A protein surface crowded with lysine, arginine and carboxylate side chains is already well solvated, and a binder must make up for the water it displaces. The site considered here, on the bifunctional adenosylcobalamin biosynthesis protein CobU from Bacillaceae, poses this problem to an antibody Fv. All structures and binding outcomes below are predictions drawn from modeling the interface, and none has been measured.

Target sequence: MTWVNSYDELLASPVNTMNGTVIIYGIEAVIQSFMNDDDPRKSFYKWLDQWLNWEKETAQSKLVLIGVDVGKGVVPIEKEKRNYRDLVGWCYQDVVKEATRVDIIWYGLNQQLK

Starting Fv: VH: EVQLVESGGGLVQPGKSLKLSCEASGFTFDNKSMHWVRQAPGRGLESVAYINGAGSVIKYADAVKGRFTVSRDNAKNLLFLQMNILKSEDTAMYYCARYSSYRDYWGQGTMVTVSS VL: DIQMTQSPSSLPASLGDRVTINCQASQDIYYLLNWYQQKPGKAPKLLIYYANDLADGVPSRFSGSGSGRDSSFTISSLESEDIGSYYCQQSLDDLFTFGPGTKLEIK

The two are predicted to dock like this:
Amino acid sequence: MTWVNSYDELLASPVNTMNGTVIIYGIEAVIQSFMNDDDPRKSFYKWLDQWLNWEKETAQSKLVLIGVDVGKGVVPIEKEKRNYRDLVGWCYQDVVKEATRVDIIWYGLNQQLK
Amino acid sequence: EVQLVESGGGLVQPGKSLKLSCEASGFTFDNKSMHWVRQAPGRGLESVAYINGAGSVIKYADAVKGRFTVSRDNAKNLLFLQMNILKSEDTAMYYCARYSSYRDYWGQGTMVTVSS
Amino acid sequence: DIQMTQSPSSLPASLGDRVTINCQASQDIYYLLNWYQQKPGKAPKLLIYYANDLADGVPSRFSGSGSGRDSSFTISSLESEDIGSYYCQQSLDDLFTFGPGTKLEIK
């Protein structure tokens, strides 16, 4: 089992020798790293696609993505924070479309959405 | 240098069998999905078969299901296509191909002609 | 199976013309669309991946646009070396599907 903390280290792509379960924590930090790209949503999708391909290619592999809800509360006044919030929302929709299972964790309780 | 070299094509009669091989070099073969793609003379490209690196996921075009079998020998860097019950519509150039997200690699192709 | 359609099937054009080829998928394929050039007697060559990214060594006169179901491929100024067939291809499924092709002819 491999645990990647995206707040500490951004892993751009799978390493060829990786196997088993890989947990990528803080995918909203991965999304933030693409904010200065011409098309950040596409950049995130390309990042996601590399990991999905790794999961498909590697025997007995499993990808788990963990992100926080950045959309709670009032809409930020700063334009850059609003853009980030919107981008994370769009990227999460893209993840949900590709995922086989999605859970929301609320007050320590799990609710399976897919 | 990545190279893919197909072999095993030829002239065969309908109903007979033929086995194609593809030898891969210049990359780590055992963790890459591989594809067979064919092109009938004067026609477009048609995917035939897919096999993932481990050989645990295999897909076929409807036109060849039950007749063709894709397999791989990761120790020898070989990809195979066993073609049974060949039909005239299977006449085509057969390509071995590998894709990464940003780059493709194709062999030169091997011609299969199915004729009475 | 994801069905891919392509128009036009044949495209005569003059040198220097702007050329556009359209591609439609039977379902949303997001950014997972490639464009290939095939010159007579040769294997296909990847030109565009992820809908609009140029493959290495591909001239900037080639471009792609679109996402989801509808995509297009453009040559901004046609050159004599651009003769050949062009195919769109979805990479969402493990087993790819190609469009039927567009034969580009210079006259």

Residues are numbered sequentially along each chain, not by an antibody convention. The light chain faces a helical stretch of the target bearing R41, K42, Y45, K46 and D49, and also reaches K56 and K97. The heavy chain meets target K56, E57 and A59. Each candidate is made from, and compared with, the reference, meaning the best design so far.

The first candidate carries light-chain Y31E, in CDR-L1, and is predicted to be far worse at holding the target. Y31 lies against target K42 and Y45, whereas with glutamate the model finds no reliable docking arrangement. A carboxylate might seem a natural partner for lysine, but it probably cannot replace the broad surface of a ring.

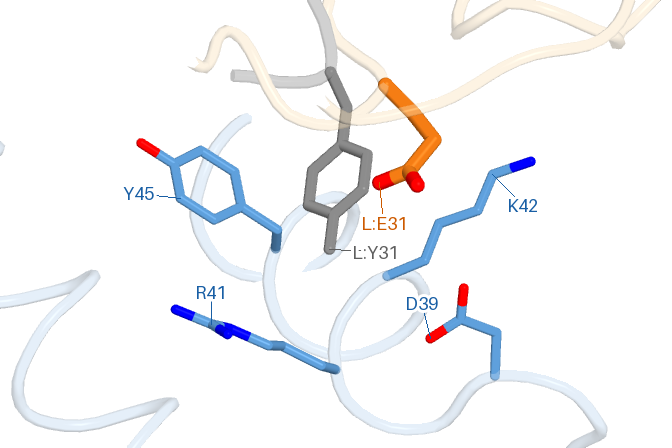
Light-chain Y31E near target D39, R41, K42 and Y45, with the old side chain gray, the new one orange and target residues blue. These views use one predicted model apiece and draw its polar contacts as dashes; the text follows the consensus of the predictions, so the two can differ.

With light-chain Y31W/L92K, the modeled interaction gains strength over the reference. W31 retains the contacts with target K42 and Y45 and extends to R41. In CDR-L3, L92 only grazes target E98, and K92 finds no lasting partner. The larger indole, well suited to lying along lysine and arginine side chains, is the plausible source of the gain, although the mutations are not separated. Both are carried forward.

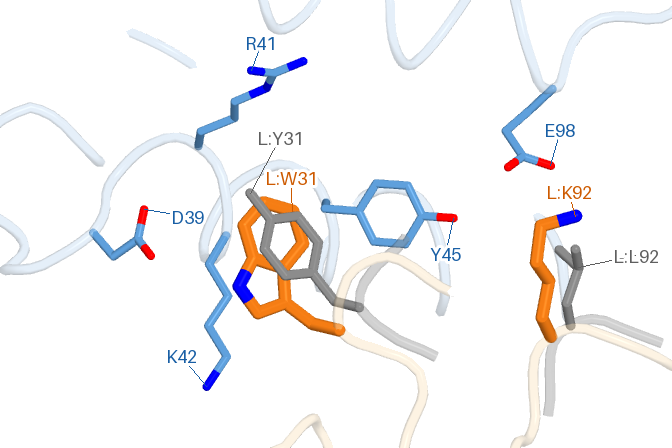
Light-chain Y31W/L92K with target D39, R41, K42, Y45 and E98.

Heavy-chain A54D with light-chain W31K makes a far poorer predicted binder. In the reference, A54 of CDR-H2 rests against target A59, and W31 covers R41, K42 and Y45. The candidate cannot be placed with confidence. Each mutation puts a charge where an uncharged side chain made contact, and K31 would face basic residues, so either could be responsible.

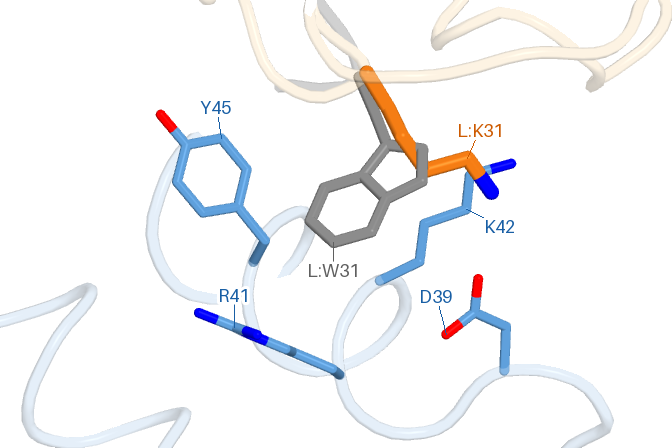
Light-chain W31K, laid onto the earlier pose, near target D39, R41, K42 and Y45.

Light-chain D53G, in CDR-L2, gives a weaker computed hit than the reference. D53 forms salt bridges with target K42 and K46, which glycine cannot make. The Fv adopts another pose, in which G53 merely brushes target W90, suggesting that the charge pairing helps to position the light chain.

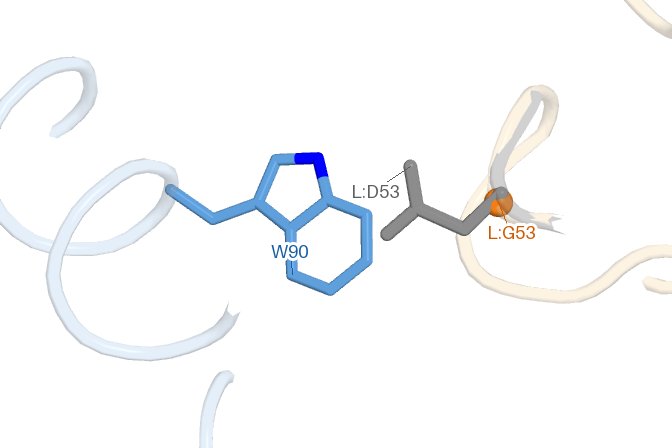
Light-chain D53G near target W90, with the earlier binder laid onto the new pose.

According to the prediction, light-chain L32M/Y50N makes the Fv worse at holding the target. L32 of CDR-L1 sits against target Y45. Y50 of CDR-L2 lies along K46 and D49, hydrogen bonds to D49, and uses its backbone to bond to K42. In the candidate's altered pose, M32 meets K42 and N50 only skims R41. Asparagine is probably too short to stand in for tyrosine, but the methionine may share the blame.

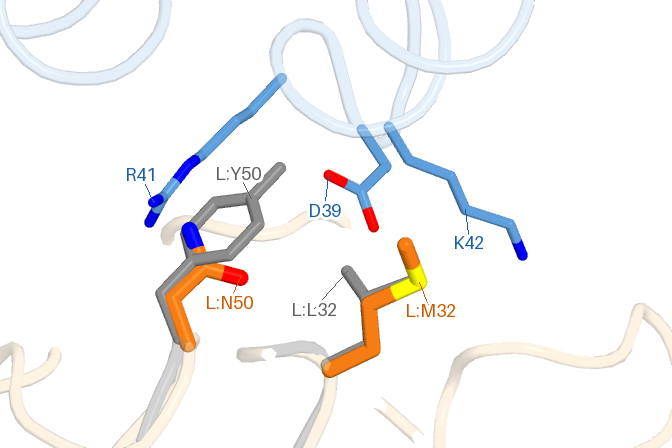
Light-chain L32M/Y50N near target D39, R41 and K42, with the earlier binder laid onto the new pose.

The light-chain Y30F variant, altered in CDR-L1, gains predicted strength over the reference. Y30 contacts target Y45 and K97, and F30 keeps these while adding D94. Light-chain K92 also now forms a salt bridge with target E98. Removing the hydroxyl may let the ring settle closer without burying a polar group. This candidate becomes the reference.

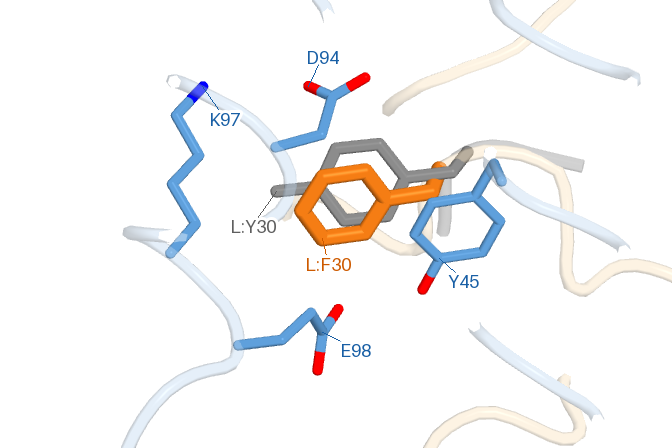
Light-chain Y30F with target Y45, D94, K97 and E98.

Relative to the reference, heavy-chain Y50M with light-chain D53S yields a much poorer binder in the model. Heavy-chain Y50, in CDR-H2, has only marginal contact with target K56 and E57, and M50 has none that persists. S53 gives up the salt bridges to K42 and K46 and just grazes K42. That loss echoes the glycine result, though the heavy-chain mutation may add to it.

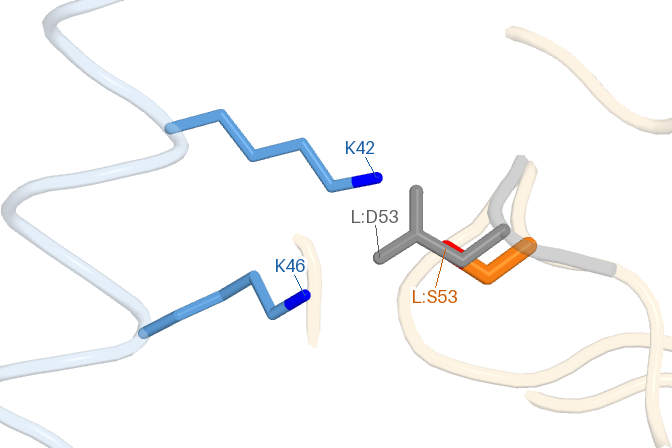
Light-chain D53S with target K42 and K46.

The candidate with light-chain W31Q is predicted to be a far weaker hit. The indole's contacts with target R41, K42 and Y45 give way to a complex with no dependable pose. Since glutamine is neutral, unsuitable charge alone cannot explain the results at this position. The simpler inference is that it needs an aromatic face.

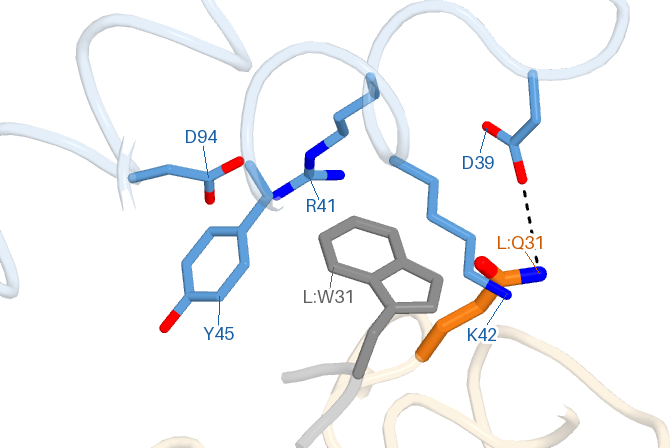
Light-chain W31Q near target D39, R41, K42, Y45 and D94.

Heavy-chain N52R with light-chain D53F is predicted to leave the Fv much worse at holding the target. N52, in CDR-H2, hydrogen bonds to the backbone of target K56, while R52 engages nothing consistently. F53 cannot pair with K42 or K46 and, in a changed pose, lightly touches W90. Polar anchors disappear from both chains at once, so the loss cannot be apportioned.

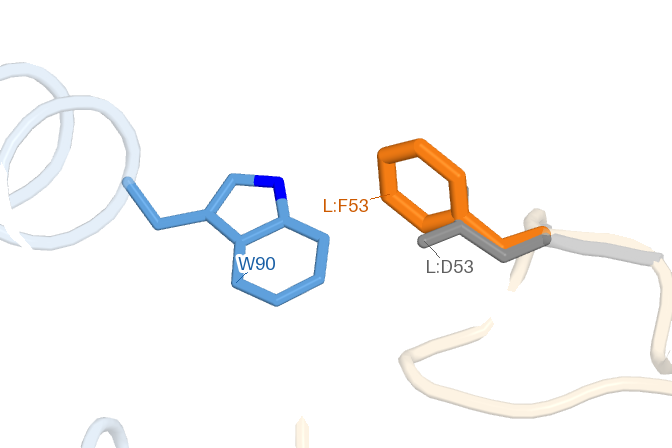
Light-chain D53F near target W90, with the earlier binder laid onto the new pose.

With heavy-chain Y99K, in CDR-H3, the modeled interaction keeps about the strength of the reference. Neither side chain makes sustained contact with the target, which probably explains why so large a chemical change matters so little. The reference stands.

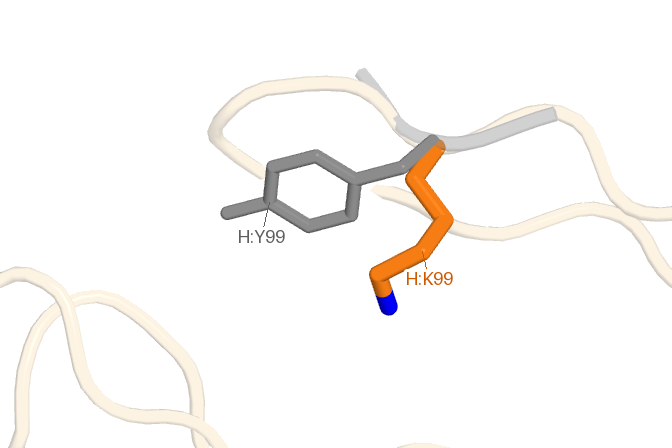
Heavy-chain Y99K, with no target residue close enough to draw.

Heavy-chain G53Y with light-chain F30Y makes a poorer predicted binder than the reference. The backbone of G53, in CDR-H2, hydrogen bonds to target E57. Y53 instead lies across E57, T58 and A59 and bonds to the A59 backbone, while the bond from heavy-chain N52 to K56 is lost. Restoring Y30 removes the contact with target D94, and the salt bridge from light-chain K92 to E98 goes too. Because this undoes an earlier gain, the effect of G53Y itself is uncertain.

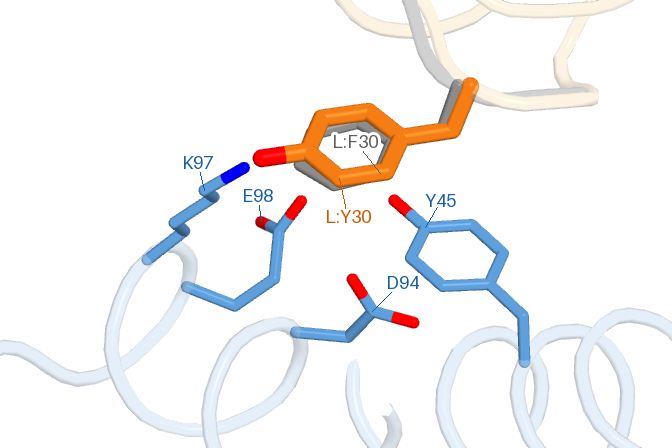
Light-chain F30Y with target Y45, D94, K97 and E98.

Heavy-chain I58Q/Y102F gives a computed hit comparable to the reference. Position 58 in CDR-H2 and position 102 in CDR-H3 have no stable contact with the target before or after mutation, so there is little at the interface to alter. Neither mutation is kept.

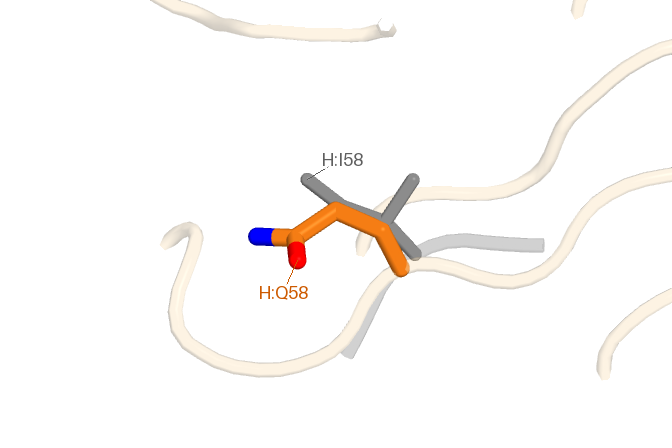
Heavy-chain I58Q, with no target residue close enough to draw.

According to the prediction, light-chain Y50I makes the Fv worse at holding the target. I50 preserves the backbone hydrogen bond to target K42 and touches K42 and K46, but loses both the contact and the hydrogen bond with D49. Light-chain L32 now reaches D49, apparently without compensating. Tyrosine seems to matter for its reach and hydroxyl as well as its nonpolar bulk.

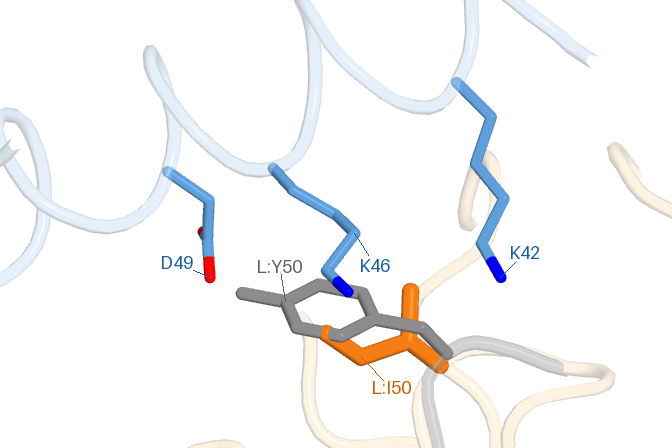
Light-chain Y50I with target K42, K46 and D49.

The heavy-chain D104I variant, altered in CDR-H3, roughly keeps the predicted strength of the reference. Neither aspartate nor isoleucine engages the target steadily, so this charge appears to contribute little to the interface. The mutation is not retained.

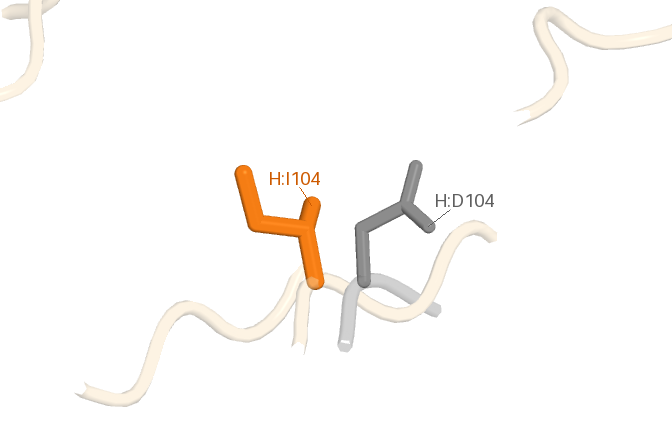
Heavy-chain D104I, with no target residue close enough to draw.

Relative to the reference, heavy-chain N52Y with light-chain F30N makes a poorer binder in the model. Y52 leans against target K56 without the hydrogen bond that asparagine made to its backbone. N30 touches and hydrogen bonds to target Y45, but no longer reaches D94 or K97. The new bond evidently does not offset the combined losses, though neither mutation is tested alone.

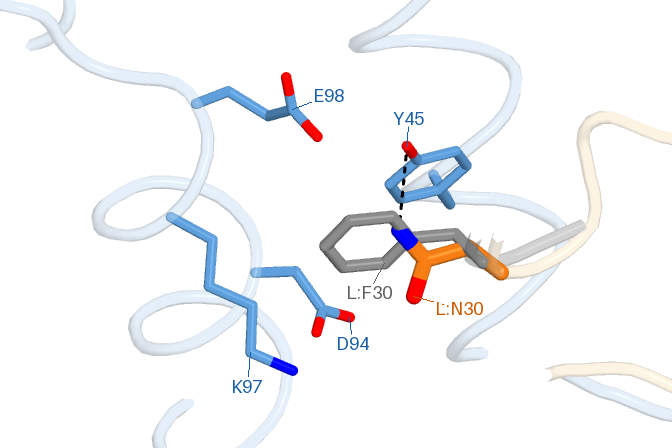
Light-chain F30N with target Y45, D94, K97 and E98.

The candidate with heavy-chain F29D/Y102F is predicted to be a stronger hit than the reference. In CDR-H1, F29 has no regular target contact and D29 only brushes target N16, while position 102 remains unengaged. Elsewhere, heavy-chain A54 gains a backbone-to-backbone hydrogen bond with target E57. Y102F made no evident difference alongside I58Q, which points tentatively to F29D, perhaps through a shift in the neighboring loops. The direct contacts do not explain the gain. Both mutations are carried forward.

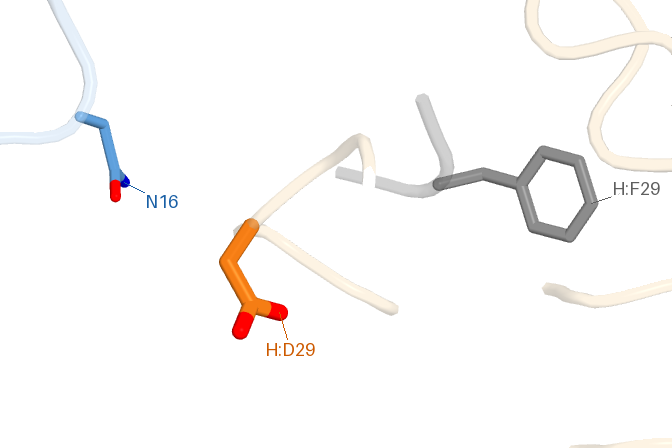
Heavy-chain F29D near target N16, with the earlier binder laid onto the new pose.

Light-chain D28N/Y50W is predicted to make the Fv worse at holding the target. D28, in CDR-L1, forms a salt bridge with target K97 that dwindles to a glancing contact with asparagine. W50 keeps the backbone bond to K42 and spreads over K42, Y45, K46 and D49, but lacks the hydrogen bond to D49. Heavy-chain A54 also loses its hold on E57 and A59. Broader coverage does not seem to repay these losses.

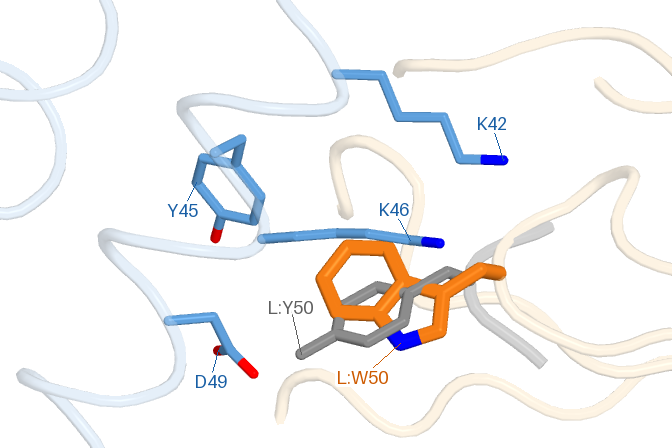
Light-chain Y50W with target K42, Y45, K46 and D49.

With heavy-chain N31H/N52Y, the modeled interaction loses strength against the reference. N31, in CDR-H1, grazes target E57, and H31 makes no lasting contact. Y52 here keeps a bond to the K56 backbone and lies against K56 and E57, yet the hydrogen bonds from heavy-chain S33 and G53 to E57 vanish. The larger side chains may crowd that network.

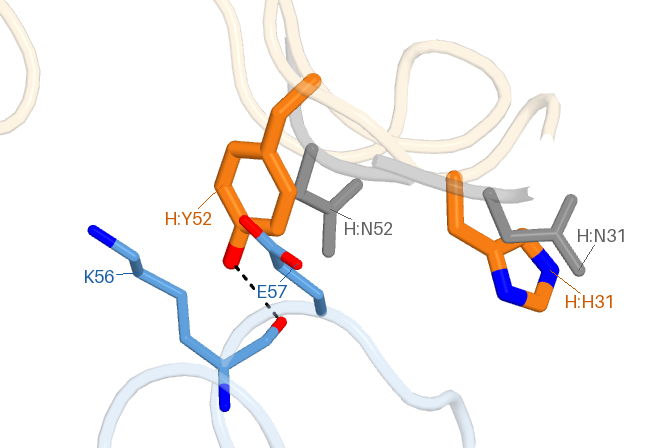
Heavy-chain N31H/N52Y with target K56 and E57.

The best design overall combines heavy-chain F29D/Y102F with light-chain Y30F/Y31W/L92K. It is predicted to bind far better than the starting Fv, and its interface is modeled with confidence.

Final Fv: VH: EVQLVESGGGLVQPGKSLKLSCEASGFTDDNKSMHWVRQAPGRGLESVAYINGAGSVIKYADAVKGRFTVSRDNAKNLLFLQMNILKSEDTAMYYCARYSSFRDYWGQGTMVTVSS VL: DIQMTQSPSSLPASLGDRVTINCQASQDIFWLLNWYQQKPGKAPKLLIYYANDLADGVPSRFSGSGSGRDSSFTISSLESEDIGSYYCQQSKDDLFTFGPGTKLEIK

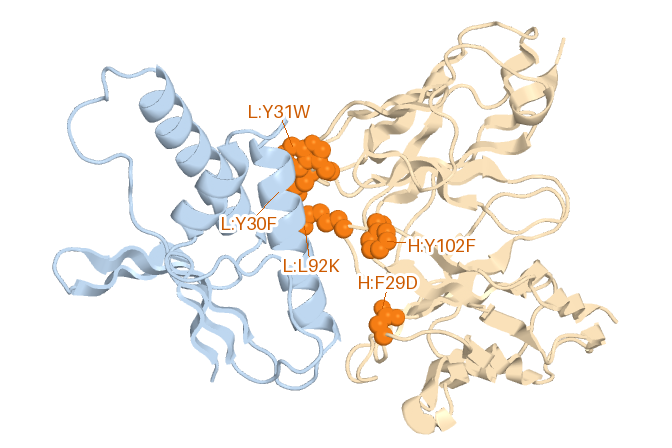
The final complex, with the target pale blue, the Fv pale orange and side chains that differ from the start as orange spheres.

Against this target, the predictions favor aromatic rings around Y45, bordered by matched charges. Light-chain position 31 needs an aromatic side chain over target R41, K42 and Y45, with tryptophan in the best design. Position 30 favors phenylalanine toward Y45, D94 and K97, and L32 adds contact with Y45. Position 50 favors tyrosine, the only residue tried there that hydrogen bonds to D49. Light-chain D53 should stay acidic to pair with K42 and K46. Light-chain D28, K92 and D94 pair with target K97, E98 and K56, respectively, although their separate contributions are untested.

On the heavy chain, the predictions favor compact S33, N52, G53 and A54, which hydrogen bond to target E57 and the K56 backbone. D29 may help indirectly, and the CDR-H3 positions tried show little influence. The changes to avoid are flexible polar or charged residues at light-chain 31, loss of the light-chain 53 carboxylate or the light-chain 50 tyrosine and, less certainly, added bulk at heavy-chain 52 and 53.